# Changing a nanobody against a fungal cyclin domain

A tryptophan offers its broad ring from a helix of the target, a cyclin N-terminal domain-containing protein from Basidiobolus meristosporus CBS 931.73. The binder is a nanobody, a single antibody domain with three binding loops, CDR1 to CDR3. Every structure here is computed, and every effect on binding is a prediction from how a model scores the interface, with nothing measured.

Target sequence: MRLWYGVEHQRGHMLEVFCDRVLAWCETSPSIIYLAFKYLQRLKQYCPSLSGSAGSEIRILSIALLIAHKYLEDRPFNSRTWSVITGLPAKEIEVMEREFLACIRYQVHVSSGEYHKWKQLIDFHNDQYLQMIPWQYNS

Starting nanobody: EVQLVESGGGQVETGGSLRLSCQASGSTSSILANAWFRQRPGKEREFVATISSDGSWITYGSSVKGRFTISRDNAKSTVYLQMNSLKPEDTAVYYCYALTRRGESWGQGTQVTVSS

Computed backbone of the complex, before any changes:
């Protein structure tokens, strides 16, 4: 989980706030977040140089979320809406989407089994972190 | 359903300032974010600034960053755009925008003219 929120505390907070905003705006289950992180895993696997761009974590995460939203929703947000969400020009978003998709070989499908395995992995890391905080066991 | 009404447009000299207001009515609790867009003569409508409904998320287009400030007053259901250091290139119709779960809503636009 922390791998995708960046290495600095400030950037990790920004990414978490951004993800919370997208979840509230999409009115959908957390599936969009898990799916977006799966796409980031595929991006890192197939195009490690692109995923390593300095200062681009929010930009790359935004595109992963956009693609996940299109995969999950009958009426996905258009480029203008994502421009509002991200502050990026709509044409830049369209180019980045095309490049992202090409990099992951257009592998946007995630089977039910693959999805649940991935979700369990993400949840396990979160549970381990929370269980290391002693005061939560007394609640 | 959300209705948006802009005000505060007008004519100002280069280097001057204007403050635009956008009053929202209707289902204002459904608003997720507000934004300003503008359409310059002969150009397509372009993004200017965004503010989330709770004020915690603000972004700007590169051409206005440092000169314009978006803000909101939720008690008045009003969003503002403070425009400073205005240039002739800022001459445009400025549109208020609201994003809701059901889609987007637009105001009718207000003209801003910056004379040299």

Residues are numbered sequentially along each chain, without an antibody numbering scheme. The target's tryptophan is Trp25, and the site also takes in Glu27 on a loop and a helical stretch from Arg80 to Thr86. Each round alters the nanobody's running best, initially the starting design.

## Round 1: tyrosine in place of Leu32, histidine in place of Tyr97

Leu32, in CDR1, rests against the target's Trp25, while Tyr97, in CDR3, lies against its Val84. The variant is inferior by the score. It has no reliable docked position, so its contacts cannot be read. A ring may fit poorly at 32, or histidine may cover the valine less well.

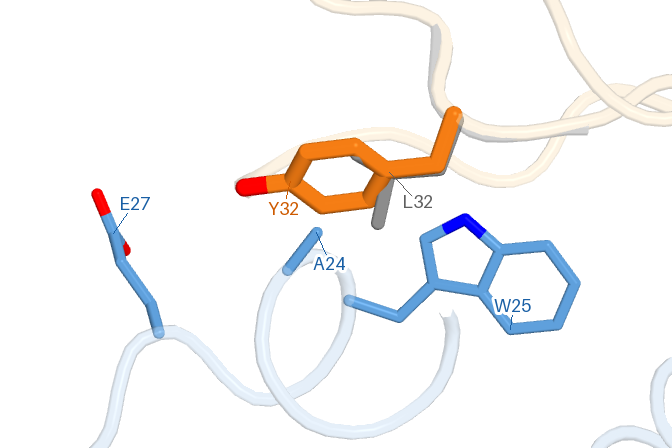
Tyrosine in place of Leu32, overlaid on the earlier pose near Ala24, Trp25 and Glu27, with the old side chain gray, the new orange and target residues blue. Each close-up shows one of several predicted models, with close polar atoms joined by dashes; the description keeps to bonds found in a majority of the models.

## Round 2: tryptophan in place of Leu32, arginine in place of Ala33

Both original CDR1 residues touch the target's Trp25. The modelled interface deteriorates, and the nanobody's placement becomes uncertain. Two larger side chains could crowd the target's ring, though either alone might be responsible.

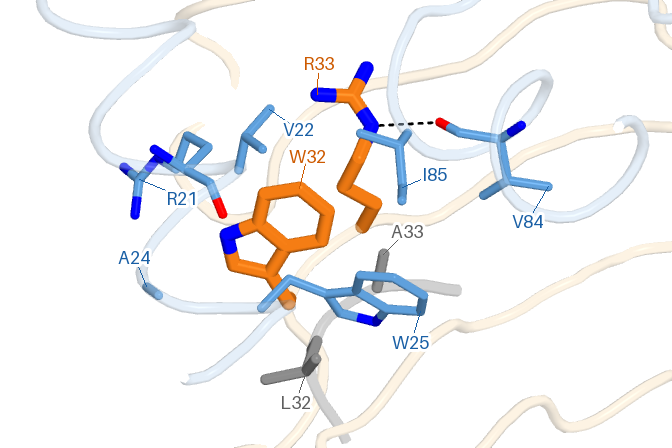
Tryptophan in place of Leu32 and arginine in place of Ala33, near the target's Arg21, Trp25 and Val84.

## Round 3: proline in place of Ala33, phenylalanine in place of Trp57

Ala33 touches the target's Trp25. Trp57, in CDR2, meets the target's Phe18 and hydrogen-bonds to the backbone of its Ile85. By the score, this pair is inferior to the running best. No dependable arrangement emerges. Phenylalanine's side chain cannot donate a hydrogen bond and proline restricts the backbone, so both are plausible causes.

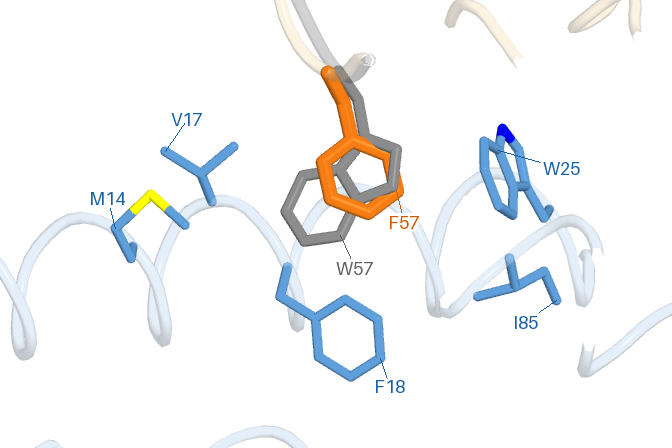
Phenylalanine in place of Trp57, overlaid on the earlier pose beside the target's Phe18, Trp25 and Ile85.

## Round 4: glycine in place of Ser52, phenylalanine in place of Arg101

Ser52, in CDR2, only grazes the target's Arg21 and Trp25. Arg101, in CDR3, forms a salt bridge, a pairing of opposite charges, with the target's Glu27. The result is inferior by the score, without a trustworthy complex. Removing the positive charge is a likely cost, and glycine may also loosen CDR2.

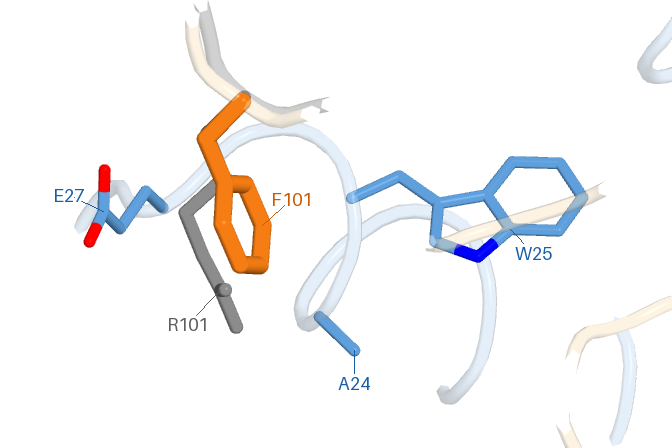
Phenylalanine in place of Arg101, overlaid on the earlier pose near the target's Ala24, Trp25 and Glu27.

## Round 5: alanine in place of Ser56, serine in place of Tyr97

Ser56, in CDR2, brushes the target's Arg21, and Tyr97 covers its Val84. The modelled interface deteriorates, leaving the docking unresolved. Serine may leave the valine exposed with nothing to compensate, but the two changes cannot be separated.

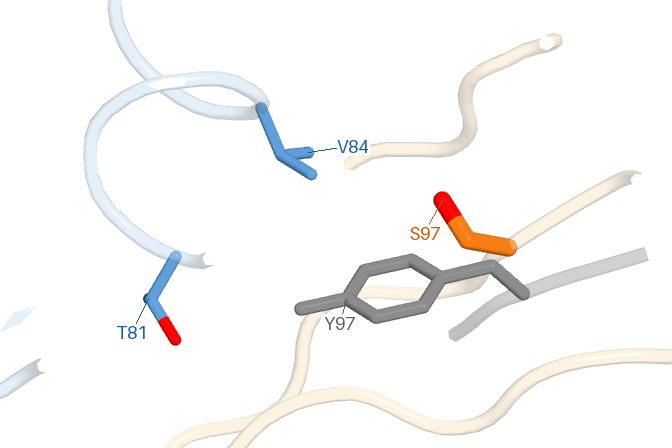
Serine in place of Tyr97, beside the target's Thr81 and Val84.

## Round 6: lysine in place of Leu32, tyrosine in place of Trp57

Leu32 leans on the target's Trp25, while Trp57 touches its Phe18 and bonds to the Ile85 backbone. The modelled interface improves greatly, and this variant becomes the running best.

Lys32 keeps the Trp25 contact and adds a salt bridge to Glu27. Lysine suits such a spot because its hydrocarbon stem can lie along a ring while its charged tip reaches an acid. Tyr57 retains the backbone bond and now rests on Arg21 and Trp25. Elsewhere, the nanobody's Tyr97 gains a hydrogen bond to the target's Thr81, and its Leu99 reaches Phe77. Either change, or both, could account for the gain.

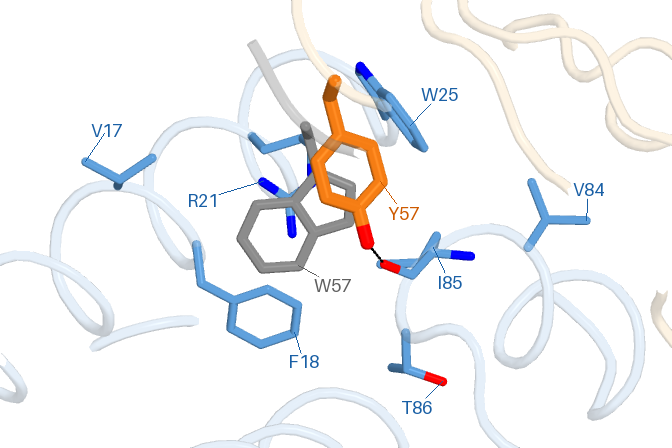
Tyrosine in place of Trp57, among the target's Phe18, Arg21, Trp25 and Ile85.

## Round 7: tryptophan in place of Tyr57, lysine in place of Arg101

Tyr57 contacts the target's Arg21, Trp25 and Ile85 backbone, and Arg101 pairs with its Glu27. This variant is far inferior by the score.

Trp57 touches Arg21 but loses the Trp25 contact and the backbone bond. Lys101 stays against Glu27 without a salt bridge, and the nanobody's Leu99 parts from the target's Phe77. Keeping a ring and a positive charge seems insufficient when their reach and geometry differ.

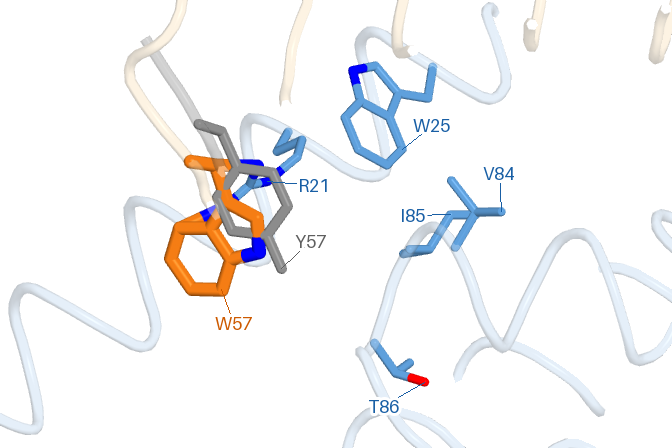
Tryptophan in place of Tyr57, near the target's Arg21, Trp25 and Ile85.

## Round 8: phenylalanine in place of Thr50, tyrosine in place of Leu99

Thr50, in CDR2, touches the target's Trp25 and Val84 and hydrogen-bonds to the Val84 backbone. Leu99, in CDR3, nestles among the target's Trp25, Phe77 and Thr81. The modelled interface deteriorates sharply, and no convincing fit is found. The rings may be too bulky here, and phenylalanine also lacks threonine's hydroxyl.

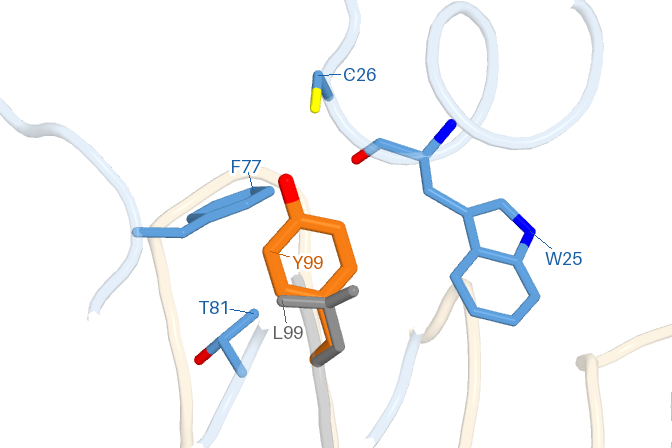
Tyrosine in place of Leu99, overlaid on the earlier pose among the target's Trp25, Phe77 and Thr81.

## Round 9: arginine in place of Tyr57, phenylalanine in place of Arg101

Tyr57 lies against the target's Arg21 and Trp25, while Arg101 bridges to its Glu27. The score puts this variant far below the running best, and its position is uncertain. Arginine at 57 might repel Arg21, and phenylalanine at 101 cannot pair with an acid.

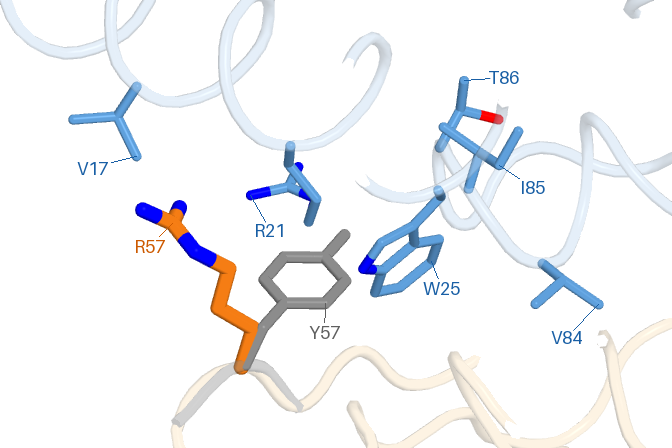
Arginine in place of Tyr57, overlaid on the earlier pose near the target's Arg21, Trp25 and Ile85.

## Round 10: proline in place of Lys32, tyrosine in place of Ala33

Both CDR1 residues meet the target's Trp25, and Lys32 also pairs with its Glu27. A large deterioration of the modelled interface follows, with no settled docking. Proline removes the charge and may distort the loop, while tyrosine may need more room than alanine leaves.

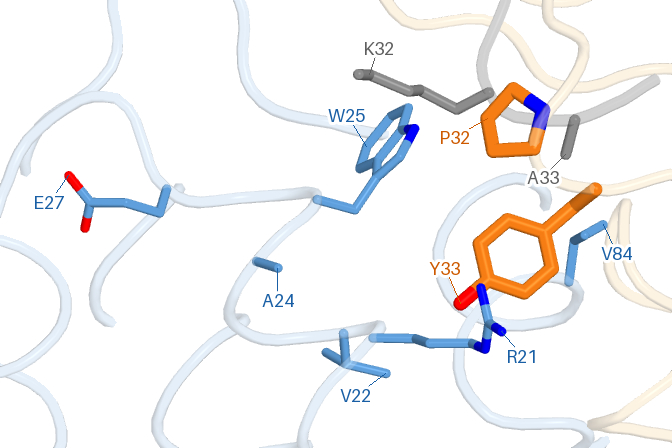
Proline in place of Lys32 and tyrosine in place of Ala33, near the target's Trp25, Glu27 and Val84.

## Round 11: aspartate in place of Thr59, isoleucine in place of Leu99

Thr59, in CDR2, only skims the target's Gly87, whereas Leu99 sits against its Trp25, Phe77 and Thr81. The pair is markedly inferior by the score and yields no reliable complex. Isoleucine branches closer to the backbone than leucine and may fit differently, but the earlier contacts offer no clear explanation.

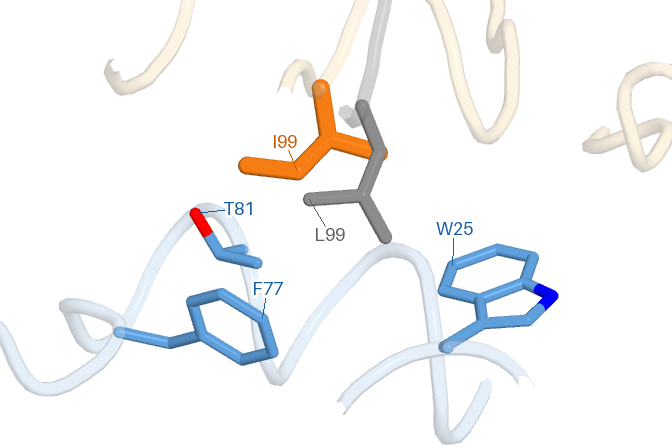
Isoleucine in place of Leu99, beside the target's Trp25, Phe77 and Thr81.

## Round 12: threonine in place of Ala33, asparagine in place of Leu99

Ala33 and Leu99 both touch the target's Trp25, and the leucine extends to its Phe77 and Thr81. The modelled interface deteriorates severely, and the nanobody cannot be placed with confidence. Asparagine's polar amide is probably a poor partner for these aromatic rings, and threonine adds bulk at 33.

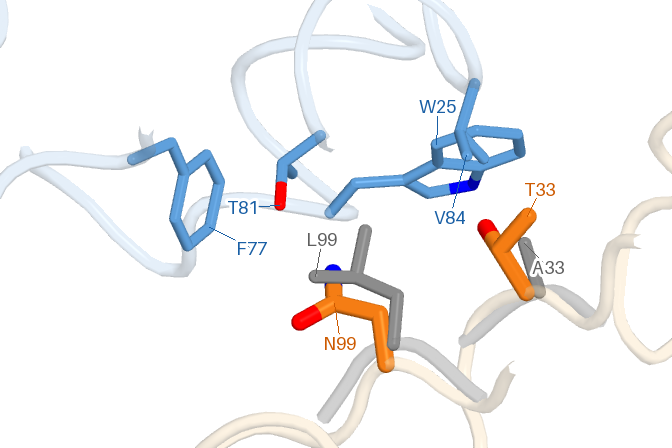
Threonine in place of Ala33 and asparagine in place of Leu99, overlaid on the earlier pose near the target's Trp25, Phe77 and Val84.

## Round 13: asparagine in place of Tyr97, leucine in place of Glu104

Tyr97 hydrogen-bonds to the target's Thr81 and covers its Val84. Glu104, also in CDR3, hydrogen-bonds to the target's Asn78 and forms a salt bridge with its Arg80. The variant is superior by the score, and both changes are carried forward.

Asn97 hardly reaches Val84, but Leu104 now lies across Arg80, Thr81 and Val84. The framework, the scaffold beneath the loops, gains contacts too: Phe37 meets the target's Ser83, and Arg45 meets its Arg80 despite their like charges. Leu99 loses touch with Thr81. Leucine may take over the nonpolar cover that tyrosine supplied, which could explain why a smaller residue at 97 is tolerated here, unlike in rounds 1 and 5.

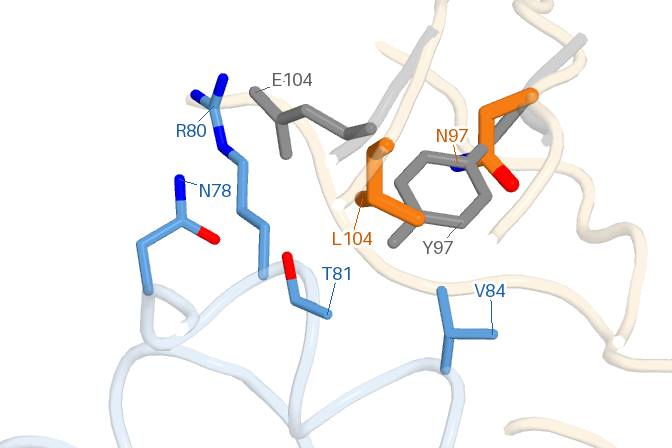
Leucine in place of Glu104 and asparagine in place of Tyr97, near the target's Asn78, Arg80, Thr81 and Val84.

## Round 14: glutamine in place of Ser52, glutamine in place of Leu104

Ser52 now rests on the target's Trp25, and Leu104 spans its Arg80, Thr81 and Val84. By the score the outcome is greatly inferior, with no credible docking. Glutamine could crowd Trp25 at 52 or weaken the nonpolar cover at 104.

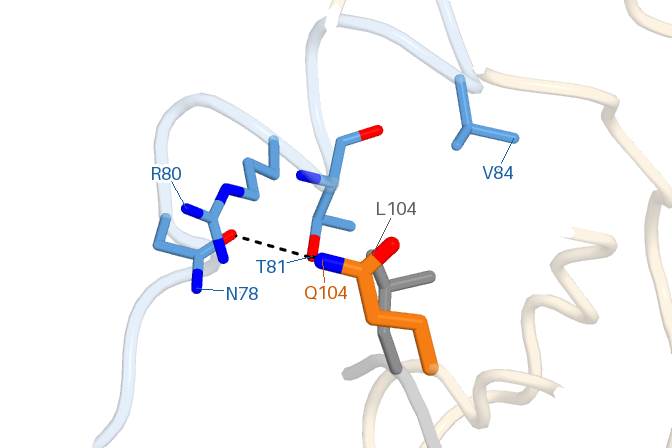
Glutamine in place of Leu104, near the target's Arg80, Thr81 and Val84.

## Round 15: glutamate in place of Leu99, phenylalanine in place of Arg102

Leu99 touches the target's Trp25, Phe77 and Val84. Arg102, in CDR3, sits near the target's similarly charged Arg75. The modelled interface deteriorates heavily, and the arrangement is left in doubt. Burying glutamate among nonpolar side chains probably costs more than any relief from repulsion.

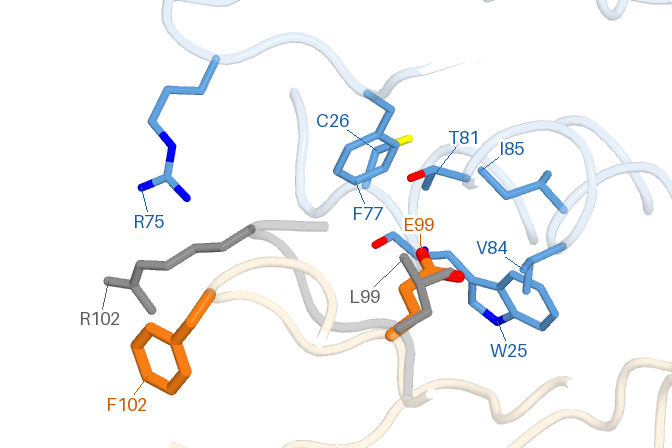
Glutamate in place of Leu99 and phenylalanine in place of Arg102, overlaid on the earlier pose near the target's Arg75, Trp25, Phe77 and Val84.

## What this target wants from a binder

The overall best comes from round 13 and carries Lys32, Tyr57, Asn97 and Leu104. It is far superior to the start by the score, and its interface is predicted with confidence.

Final nanobody: EVQLVESGGGQVETGGSLRLSCQASGSTSSIKANAWFRQRPGKEREFVATISSDGSYITYGSSVKGRFTISRDNAKSTVYLQMNSLKPEDTAVYYCNALTRRGLSWGQGTQVTVSS

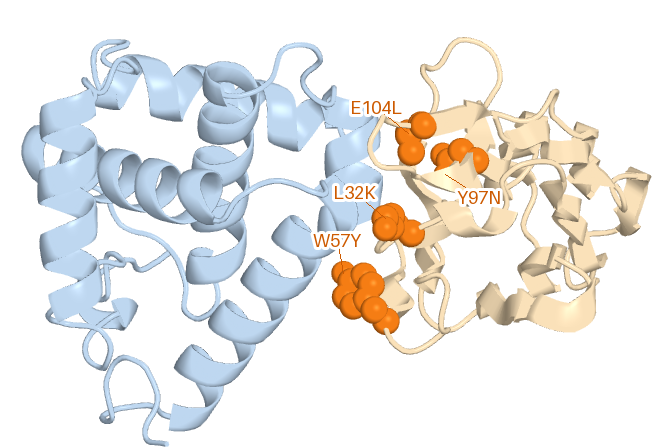
The final complex, with the target pale blue, the nanobody pale orange and side chains that differ from the start as orange spheres.

The predictions favor close, mostly nonpolar packing around the target's Trp25 and Val84. On the nanobody, that means small residues at 33 and 52, threonine at 50 to bond with the Val84 backbone, and leucine at 99 to reach Phe77 as well. Leucine at 104, paired with asparagine at 97, covers the helix from Arg80 to Val84 alongside the framework's Phe37, Phe47 and Trp106.

For the target's charged residues, the predictions favor the nanobody's Lys32 and Arg101 against Glu27, and its Tyr57, which in the final model lies on Trp25 and hydrogen-bonds to Arg21.

They disfavor variants with rings or proline at 32 and 33, a ring at 50, polar residues at 104, or replacements for Leu99 or Arg101. Because every round pairs two changes, each of these cautions about a single position remains an inference.